# A minibinder for a Microbacteriaceae thioredoxin family protein

The surface this binder covers is made mostly of loops. One presents an exposed valine between an acidic side chain and a serine, with an arginine just beyond; a second offers a threonine and a histidine; a third carries another arginine among small and nonpolar residues. The target is a thioredoxin family protein from Microbacteriaceae, and the binder is an 85-residue helical miniprotein. Nothing here has been assayed: all structures and effects on binding are model predictions.

Target sequence: MTERIAPGDLDADAWGTRATLVQFSTEVCSRCPGTRRLLHRVADTRDGVTVLDVDVTHRPDLARRFTLRASPTVLVLDADGTPRSRFDGPPQPADVERELSLLDA

Starting binder: MKKSLEELERENNIRFIMAKRLYELLKKSGESTPFSEILKEFERESSPEELRVFYNEFSPDGLERLYERDRESLIELMRFWGENQ

Co-folded model of the target and the binder:
């Protein structure tokens, strides 16, 4: 959880300047559409926070690398791409907001 | 209210068991078998609680769409999730 992730590892050009909310999802995930909407709502209230949806339906390499055990799995990355928190399953909005506030401290 | 750690682990185990169960049914089926028939047998072999937990994570409509488009990918996806213990 502490190892830096490069944007290219997840096919992104760059991380958010303050944070990136990464959702690992699949085509069969019941709770992923709602979680994606929640993450965007949280990110939209904060400068420098972006959302990245990574579909792993055909990416077992990523599912294994990140030890995915639930869908969705959400990571909060800092500006350097270092994971600061992880949610196995849909997070609550308040928990995501709390983690983002800790990055600003 | 958050669920207890024990309850979360129990539900994770149900999801793994159910993914493995669906994988075995998919492996036994022919390539021409309608997904509705596979799903009927899956549901017949499963309790209401198991189905609730599984369908809370895996969309029946999504499963069917993936099966119809790419049956082998659905088989591999269920294998991955069923091996996660």
């Amino acid at each position: 959880m502490t190892e830096r992730i490069a944007p290219g590892d997840l096919d992104a050009d760059a991380w958010g300047t303050r944070a990136t909310l990464v959702q690992f999802s699949t085509e069969v995930c019941s709770r992923c559409p709602g979680t994606r909407r929640l993450l965007h709502r949280v990110a939209d209230t904060r400068d420098g926070v972006t959302v990245l949806d990574v579909d792993v339906t055909h990416r077992p390499d990523l599912a294994r690398r990140f030890t995915l055990r639930a869908s969705p799995t959400v990571l909060v990355l800092d500006a350097d791409g270092t994971p600061r928190s992880r949610f196995d399953g849909p997070p609550q909005p308040a928990d995501v907001e709390r983690e983002l506030s800790l990055l600003d401290a | 209210m958050k669920k207890s750690l024990e309850e979360l682990e129990r539900e994770n185990n149900i999801r793994f068991i159910m993914a493995k169960r669906l994988y075995e049914l998919l492996k036994k089926s022919g390539e021409s078998t309608p997904f509705s028939e596979i799903l009927k047998e899956f549901e017949r072999e499963s309790s209401p609680e198991e189905l609730r937990v599984f369908y809370n994570e895996f969309s029946p409509d999504g499963l069917e769409r993936l099966y119809e488009r790419d049956r082998e990918s659905l088989i591999e996806l269920m294998r991955f999730w069923g091996e996660n213990q």

At the outset, binder residues 55 to 59 hydrogen bond to the target's Val28, Ser30 and Arg31, largely through backbone atoms. The binder's Phe58, Leu63, Leu66 and Leu77 surround Val28, and its Trp81 lies across target residues 68 to 71. Both chains have an Arg69, and the binder's forms a salt bridge with the target's Glu27. Mutations always refer to the binder, and each design is compared with the current lead, initially the starting sequence.

## The His58 edge and the loops flanking Val28

Binding under S73E is predicted to be impaired. The binder's Ser73, in helix 5, only grazes the target's His58, whereas glutamate reaches far enough to rest against the ring and hydrogen bond to it. Elsewhere, the binder's Asn84 loses its hydrogen bond to the target's Arg69, which may offset the gain.

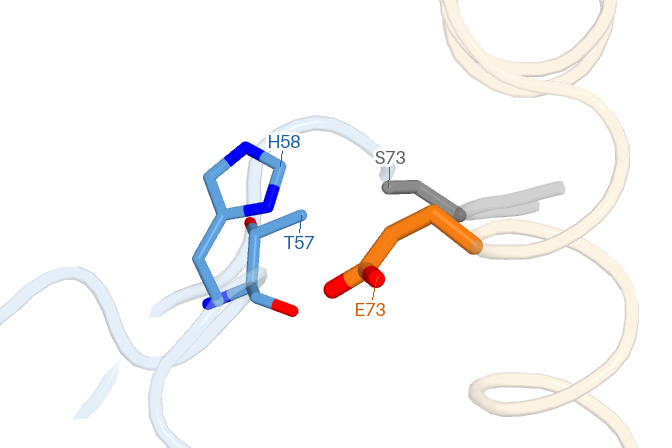
S73E beside the target's Thr57 and His58, with the old side chain gray, the new one orange and target residues blue. The close-ups each come from a single predicted structure, whose polar contacts are dashed; the text follows the consensus of the predictions, so the two can differ.

The E57Y/G62E/S73D/F80M variant is expected to lose a great deal of affinity, and the model cannot place it reliably. In the lead, the binder's Glu57 pairs backbones with the target's Ser30, lies against Ala70 and Ser71, and hydrogen bonds to the Ser71 backbone. Tyrosine may be too bulky there, although the binder also gives up the Phe80 ring that touches target Ala63, and adds acids at two peripheral positions.

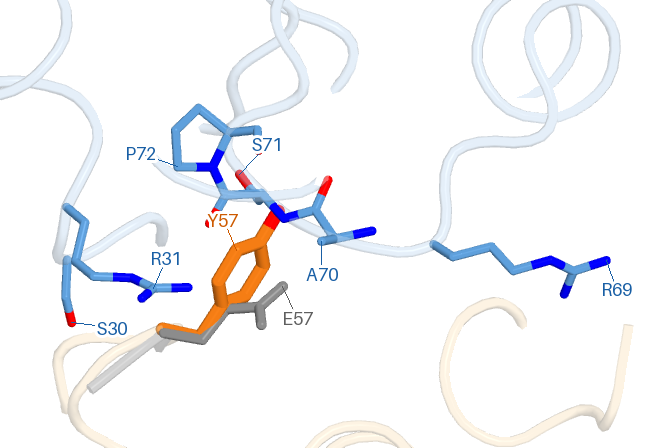
E57Y laid onto the earlier design's pose, with the target's Ser30, Arg31 and residues 69 to 72.

K2E/E57Q/L66A/R69Y comes out as a much weaker predicted binder than the current lead, with no dependable binding mode. Glutamine keeps the shape of the binder's Glu57 but drops its charge, alanine shortens the leucine covering target Val28, and tyrosine cannot form a salt bridge with target Glu27. Any of these could matter; the binder's Lys2 has no lasting contact to lose.

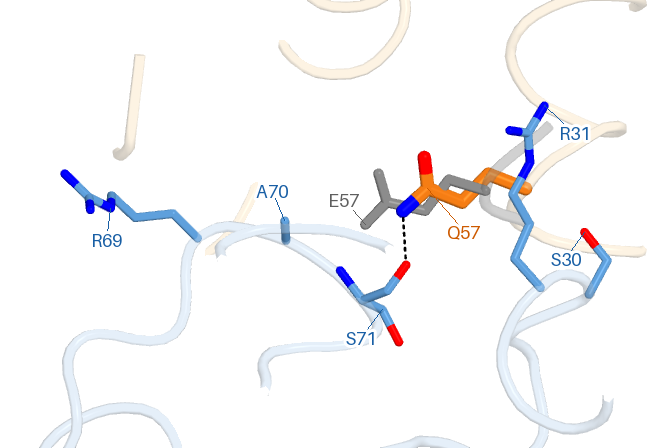
E57Q with the target's Ser30, Arg31, Arg69, Ala70 and Ser71.

Modelled binding strength for F16M/E57S/L63M/L66K seems lower than for the lead. The binder's Ser57 retains the hydrogen bonds but not the packing on target Ala70 and Ser71. Its Met63 still covers Val28, while Lys66 leaves that valine for the target's Glu27 and His58, and Met16 stays off the interface. Helix 1 picks up the target's Arg69 as binder Asn84 lets go. The new polar contacts apparently do not repay the lost packing.

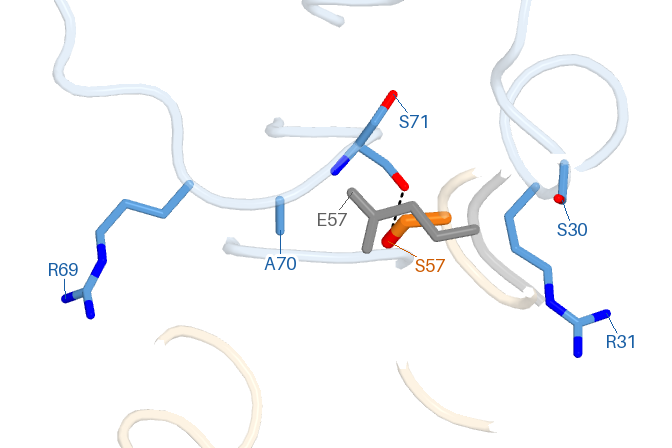
E57S among the target's Ser30, Arg31, Arg69, Ala70 and Ser71.

Under K2Q/L66F, predicted binding is severely impaired, and the complex becomes uncertain. Since the binder's Lys2 makes no consistent contact, suspicion falls on position 66 in helix 4. A rigid aromatic ring may not fit where leucine sits against the target's Val28, though the mutations are not tested separately.

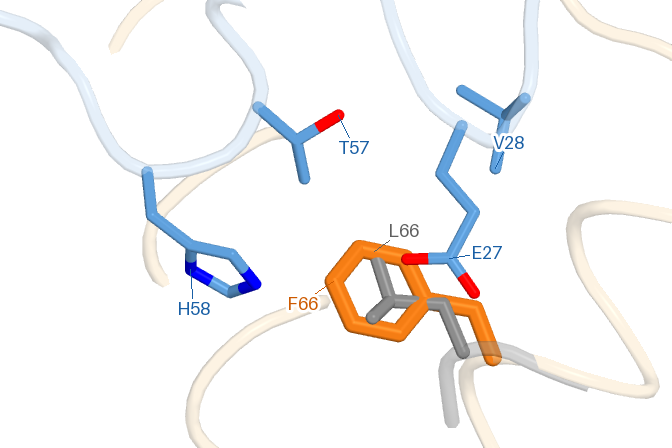
L66F near the target's Glu27, Val28, Thr57 and His58.

The E57D/L63I/R69F/L77N variant loses affinity in the model. The binder's shorter Asp57 forms a salt bridge with target Arg31 but abandons Ala70 and Ser71, and Phe69 forfeits the bridge to Glu27. Its Ile63 stays on Val28, while Asn77 trades packing on target Thr26 and Val28 for a hydrogen bond to the Thr57 backbone. Binder Asn84 again releases the target's Arg69. The losses seem to outweigh the new bonds.

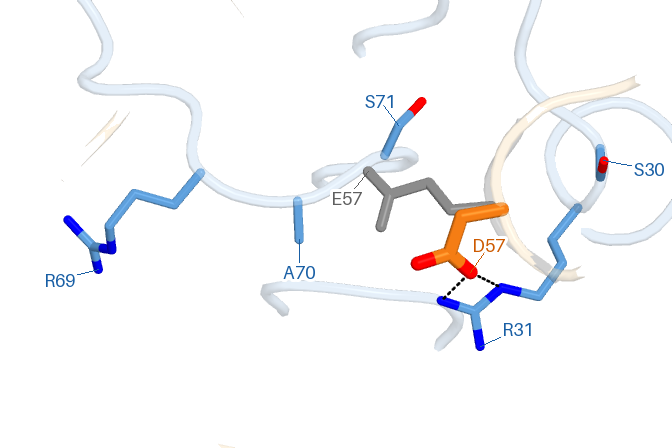
E57D with the target's Ser30, Arg31, Arg69, Ala70 and Ser71.

## The target's Arg69 and the Val28 patch

N12Q/G30S is predicted to be a stronger binder and becomes the current lead. The binder's Asn12, in helix 1, has no regular partner, but glutamine, a methylene longer, hydrogen bonds to the backbone of the target's Arg69. The binder's Phe80 also gains contact with target Arg64. The added reach is a plausible explanation, though binder position 30, off the interface before and after, could help indirectly.

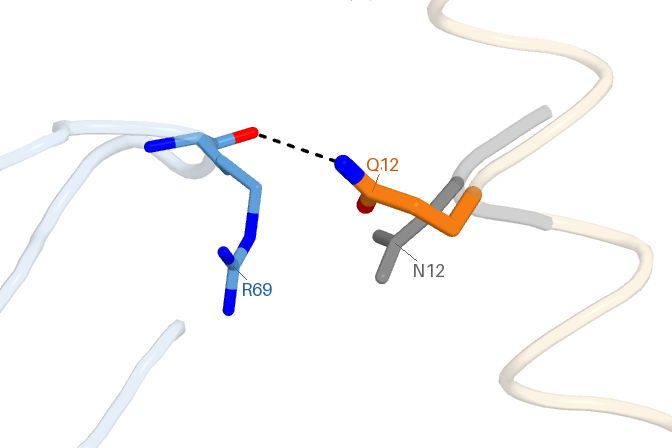
N12Q beside the target's Arg69.

Computed binding strength for F58I/S59G/L77A/F80E falls far below the lead's, with no trustworthy placement. The binder's Phe58 and Leu77, both on target Val28, become smaller, and an acid replaces the ring lying on target Ala63, Arg64 and Leu68. Glycine may also loosen the binder loop where Ser59 bonds to target Val28 and Ser30. The responsibility cannot be divided among them.

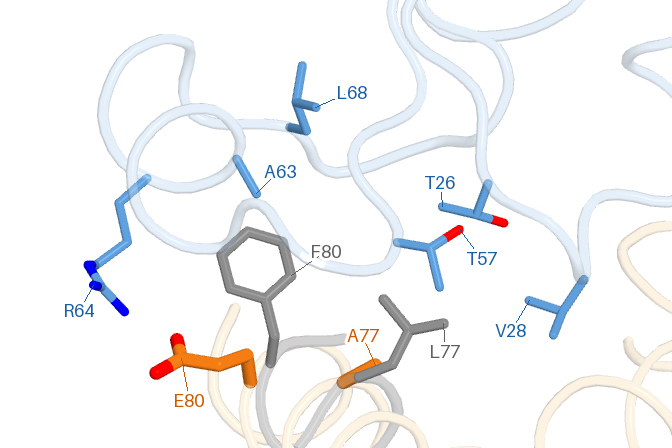
F80E and L77A laid onto the earlier design's pose, with the target's Thr26, Val28, Thr57, Ala63, Arg64 and Leu68.

Binding under Q12E/E57D/S59L/L63F is expected to be badly impaired, and the model settles on no convincing complex. Glutamate lacks the amide with which binder Gln12 can donate to the target's Arg69 backbone, and aspartate shortens the reach toward target Ser71. Leucine and phenylalanine add bulk beside the target's Ser30 and Val28, where crowding is possible.

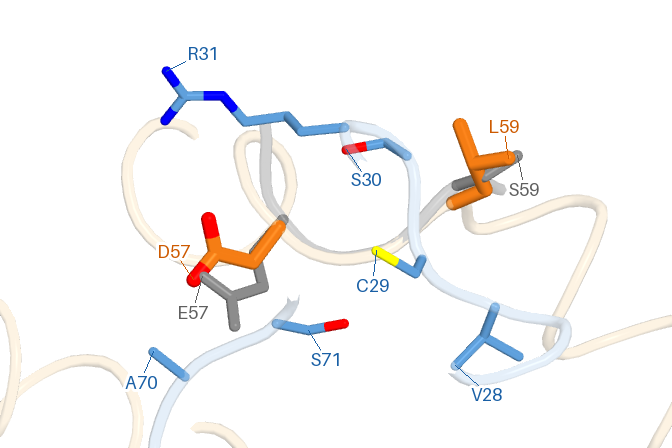
E57D and S59L with the target's Val28 to Arg31, Ala70 and Ser71.

The L5P/L63M/L77Q/N84L variant gains predicted affinity and takes over as lead. The binder's Gln77 gives up target Val28 but stays against Thr26 and hydrogen bonds to the Thr57 backbone, suiting this polar rim. Its Met63 maintains cover on Val28, and Leu84 leans on the target's Arg69, which Asn84 no longer holds in the previous lead. Pro5 makes no sustained contact. The credit belongs to the set.

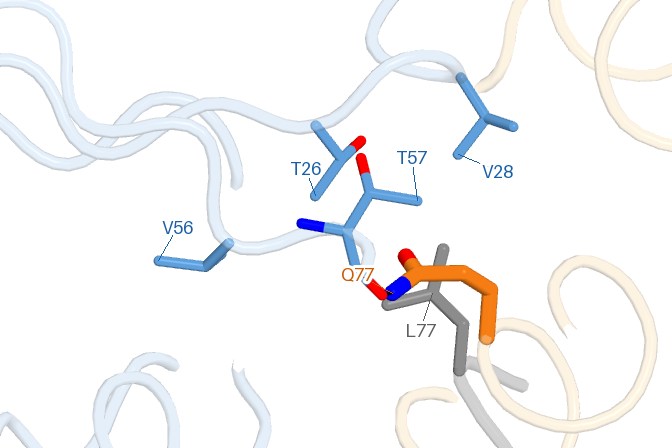
L77Q among the target's Thr26, Val28, Val56 and Thr57.

F58Q/R69A/Q77E/Q85R is modelled as a weaker binder than the current lead. The binder's Gln58 merely brushes the loop where phenylalanine covers target Val28, and Ala69 cannot pair with Glu27. Its Glu77 hydrogen bonds to target Thr26 but loses the Thr57 backbone, while position 85 loses its backbone bond to the target's Arg69. Several useful contacts probably go at once.

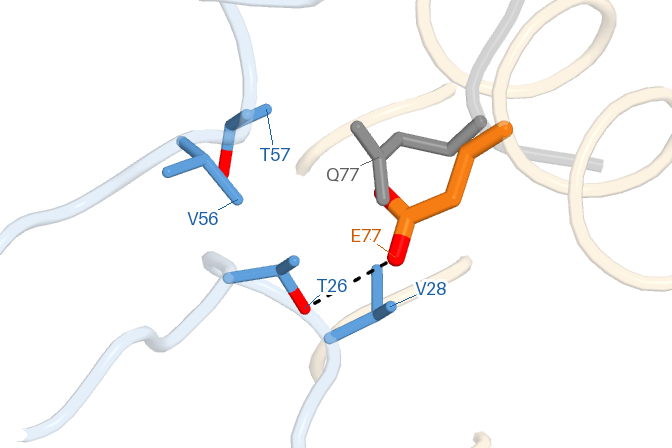
Q77E among the target's Thr26, Val28, Val56 and Thr57.

## Arg31 and the neighboring loops

Predicted binding strength for N56D is far higher than for the lead, which it replaces. In the preceding lead, the binder's Asn56, in helix 3, only skims the target's Ser30 and Arg31. Aspartate is nearly the same shape but charged, and makes a salt bridge and a backbone hydrogen bond with Arg31. The binder's Phe16 also settles on the target's Arg69. This mutation stands alone, and charge pairing is the likeliest reason for its effect.

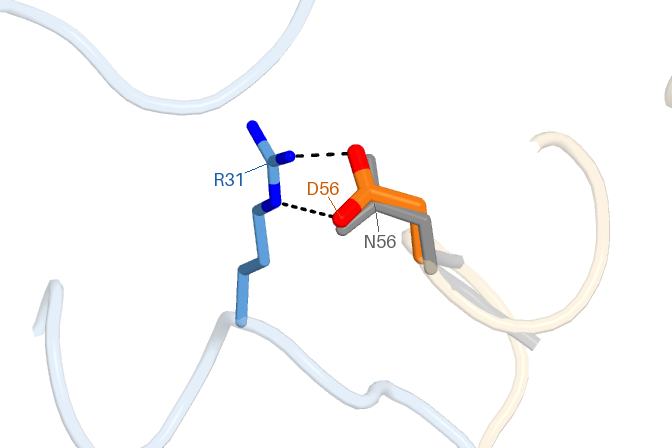
N56D beside the target's Arg31.

With F16Y/D56E/E57M/L74R, binding is predicted to suffer heavily, and no reliable arrangement emerges. Binder position 56 keeps its charge toward target Arg31 but lengthens, and Met57 has no polar tip for the Ser71 backbone. The binder also gains a hydroxyl near the target's Arg69 and a positive charge at the fringe of Val28. Keeping an acid at 56 evidently cannot carry these changes.

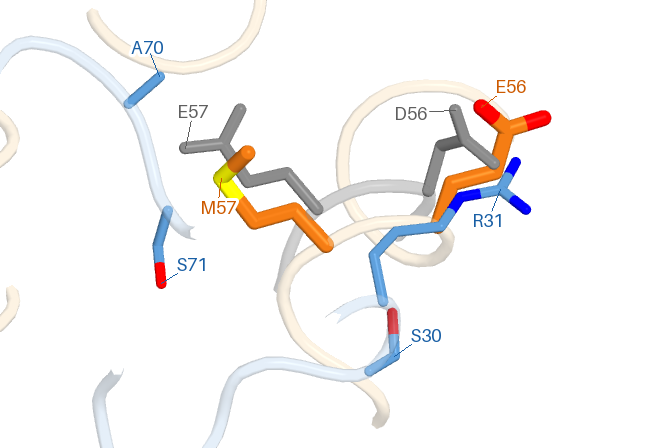
E57M and D56E with the target's Ser30, Arg31, Ala70 and Ser71.

The F16I/L74K/Q77L/F80W variant is computed to lose much of its affinity. The binder shifts on the target, leaving none of the mutated residues in stable contact. The holds on target Arg69, Thr26, Thr57 and Ala63 from these positions disappear, as do binder Phe58's bond to Ser30, Leu66's contact with Thr57 and Ser73's bond to His58. The contacts do not reveal which mutation drives the movement.

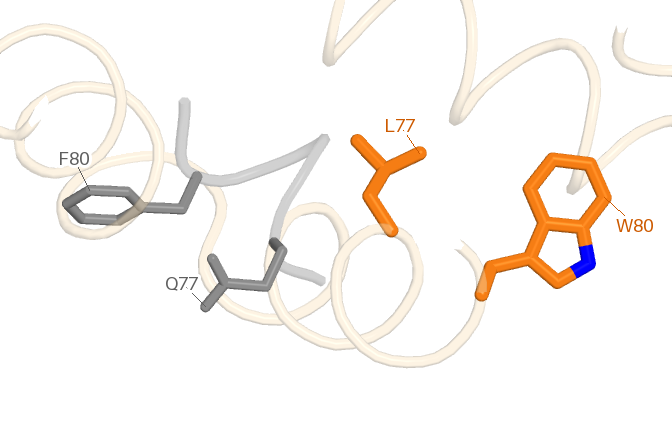
Q77L and F80W, with the old binder laid onto the new pose and no target residue near enough to draw.

## Glu27 and the span from Ser30 to Ser71

R69I is expected to be a far weaker binder than the current lead. The binder's Arg69 reaches from helix 4 to the target's Glu27, whereas isoleucine is short, uncharged and finds no partner. Binder Gln85 also loses its backbone bond to the target's Arg69. This lone mutation argues that the Glu27 salt bridge is an important anchor.

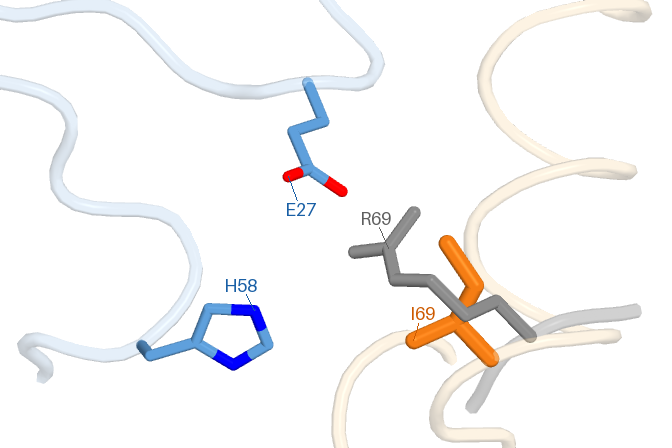
R69I near the target's Glu27 and His58.

Modelled binding strength for D56T/F80K seems much lower than for the lead. The binder's Thr56 retains the backbone bond to target Arg31 but not the salt bridge. Its Lys80 hardly meets target Ala63, and the neighboring Trp81 slips off Leu68. Both the lost charge pair and the lost packing probably contribute.

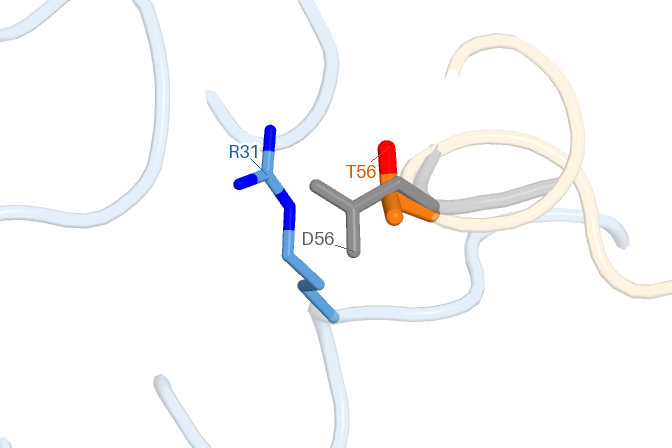
D56T beside the target's Arg31.

Binding under E57S is predicted to be impaired. The backbone pairing with target Ser30 survives, as it needs no particular side chain, but the contacts with Ala70 and Ser71 vanish, and binder Phe16 leaves the target's Arg69. Glutamate's length appears to help tie the two target loops to the binder.

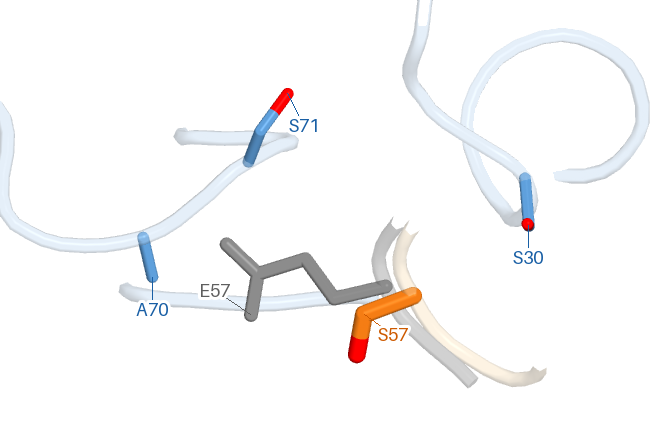
E57S with the target's Ser30, Ala70 and Ser71.

The L66H/L74S variant loses predicted affinity sharply, and its position on the target is unresolved. The binder's Leu66 rests on target Val28 and Thr57, with Leu74 at the valine's edge. Making both polar could spoil that nonpolar seat or disturb the packing of the binder's own helices.

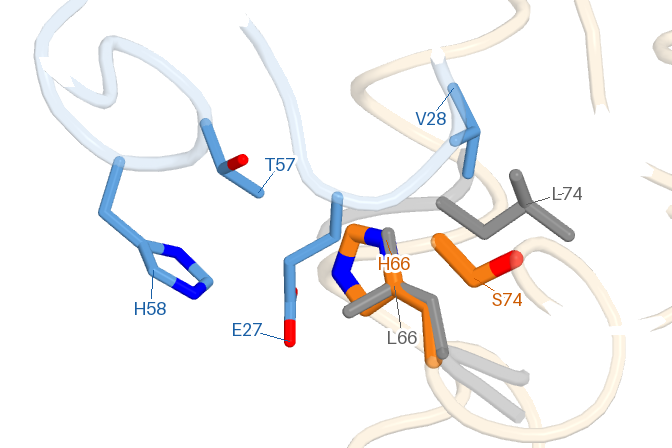
L66H and L74S around the target's Glu27, Val28, Thr57 and His58.

## What this surface asks of a binder

The best design overall is the lead established by N56D, carrying L5P/N12Q/G30S/N56D/L63M/L77Q/N84L. It is predicted to bind far better than the starting design, with a confidently modelled interface.

Final binder: MKKSPEELEREQNIRFIMAKRLYELLKKSSESTPFSEILKEFERESSPEELRVFYDEFSPDGMERLYERDRESLIEQMRFWGELQ

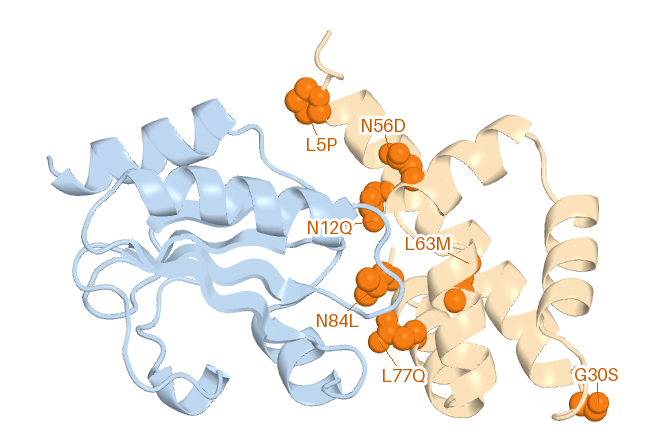
The final complex, with the target pale blue, the binder pale orange and side chains that differ from the start as orange spheres.

The predictions favor complementary charges on either side of the target's Val28 loop: aspartate at binder position 56 for Arg31, and arginine at binder position 69 for Glu27. They also favor glutamate at 57, long enough to reach target Ala70 and Ser71. These three preferences each rest on a single mutation.

The remaining preferences come from combined mutations or conserved contacts and are less certain. Target Val28 suits nonpolar cover from the binder's Phe58, Leu66 and a methionine or leucine at 63, with Ser59 keeping the backbone pairing. Glutamines at binder positions 12 and 77 reach exposed target backbone, while the binder's Phe16, Phe80, Trp81 and Leu84 spread over the surface from Ala63 to Ser71.

The predictions discourage removing either salt bridge, shortening binder Glu57, placing an aromatic or polar residue at 66, and putting a charge at 80. An added polar contact is not enough by itself, as glutamate at binder position 73 shows; the favored designs add contacts while keeping both the cover on Val28 and the reach to Ser71.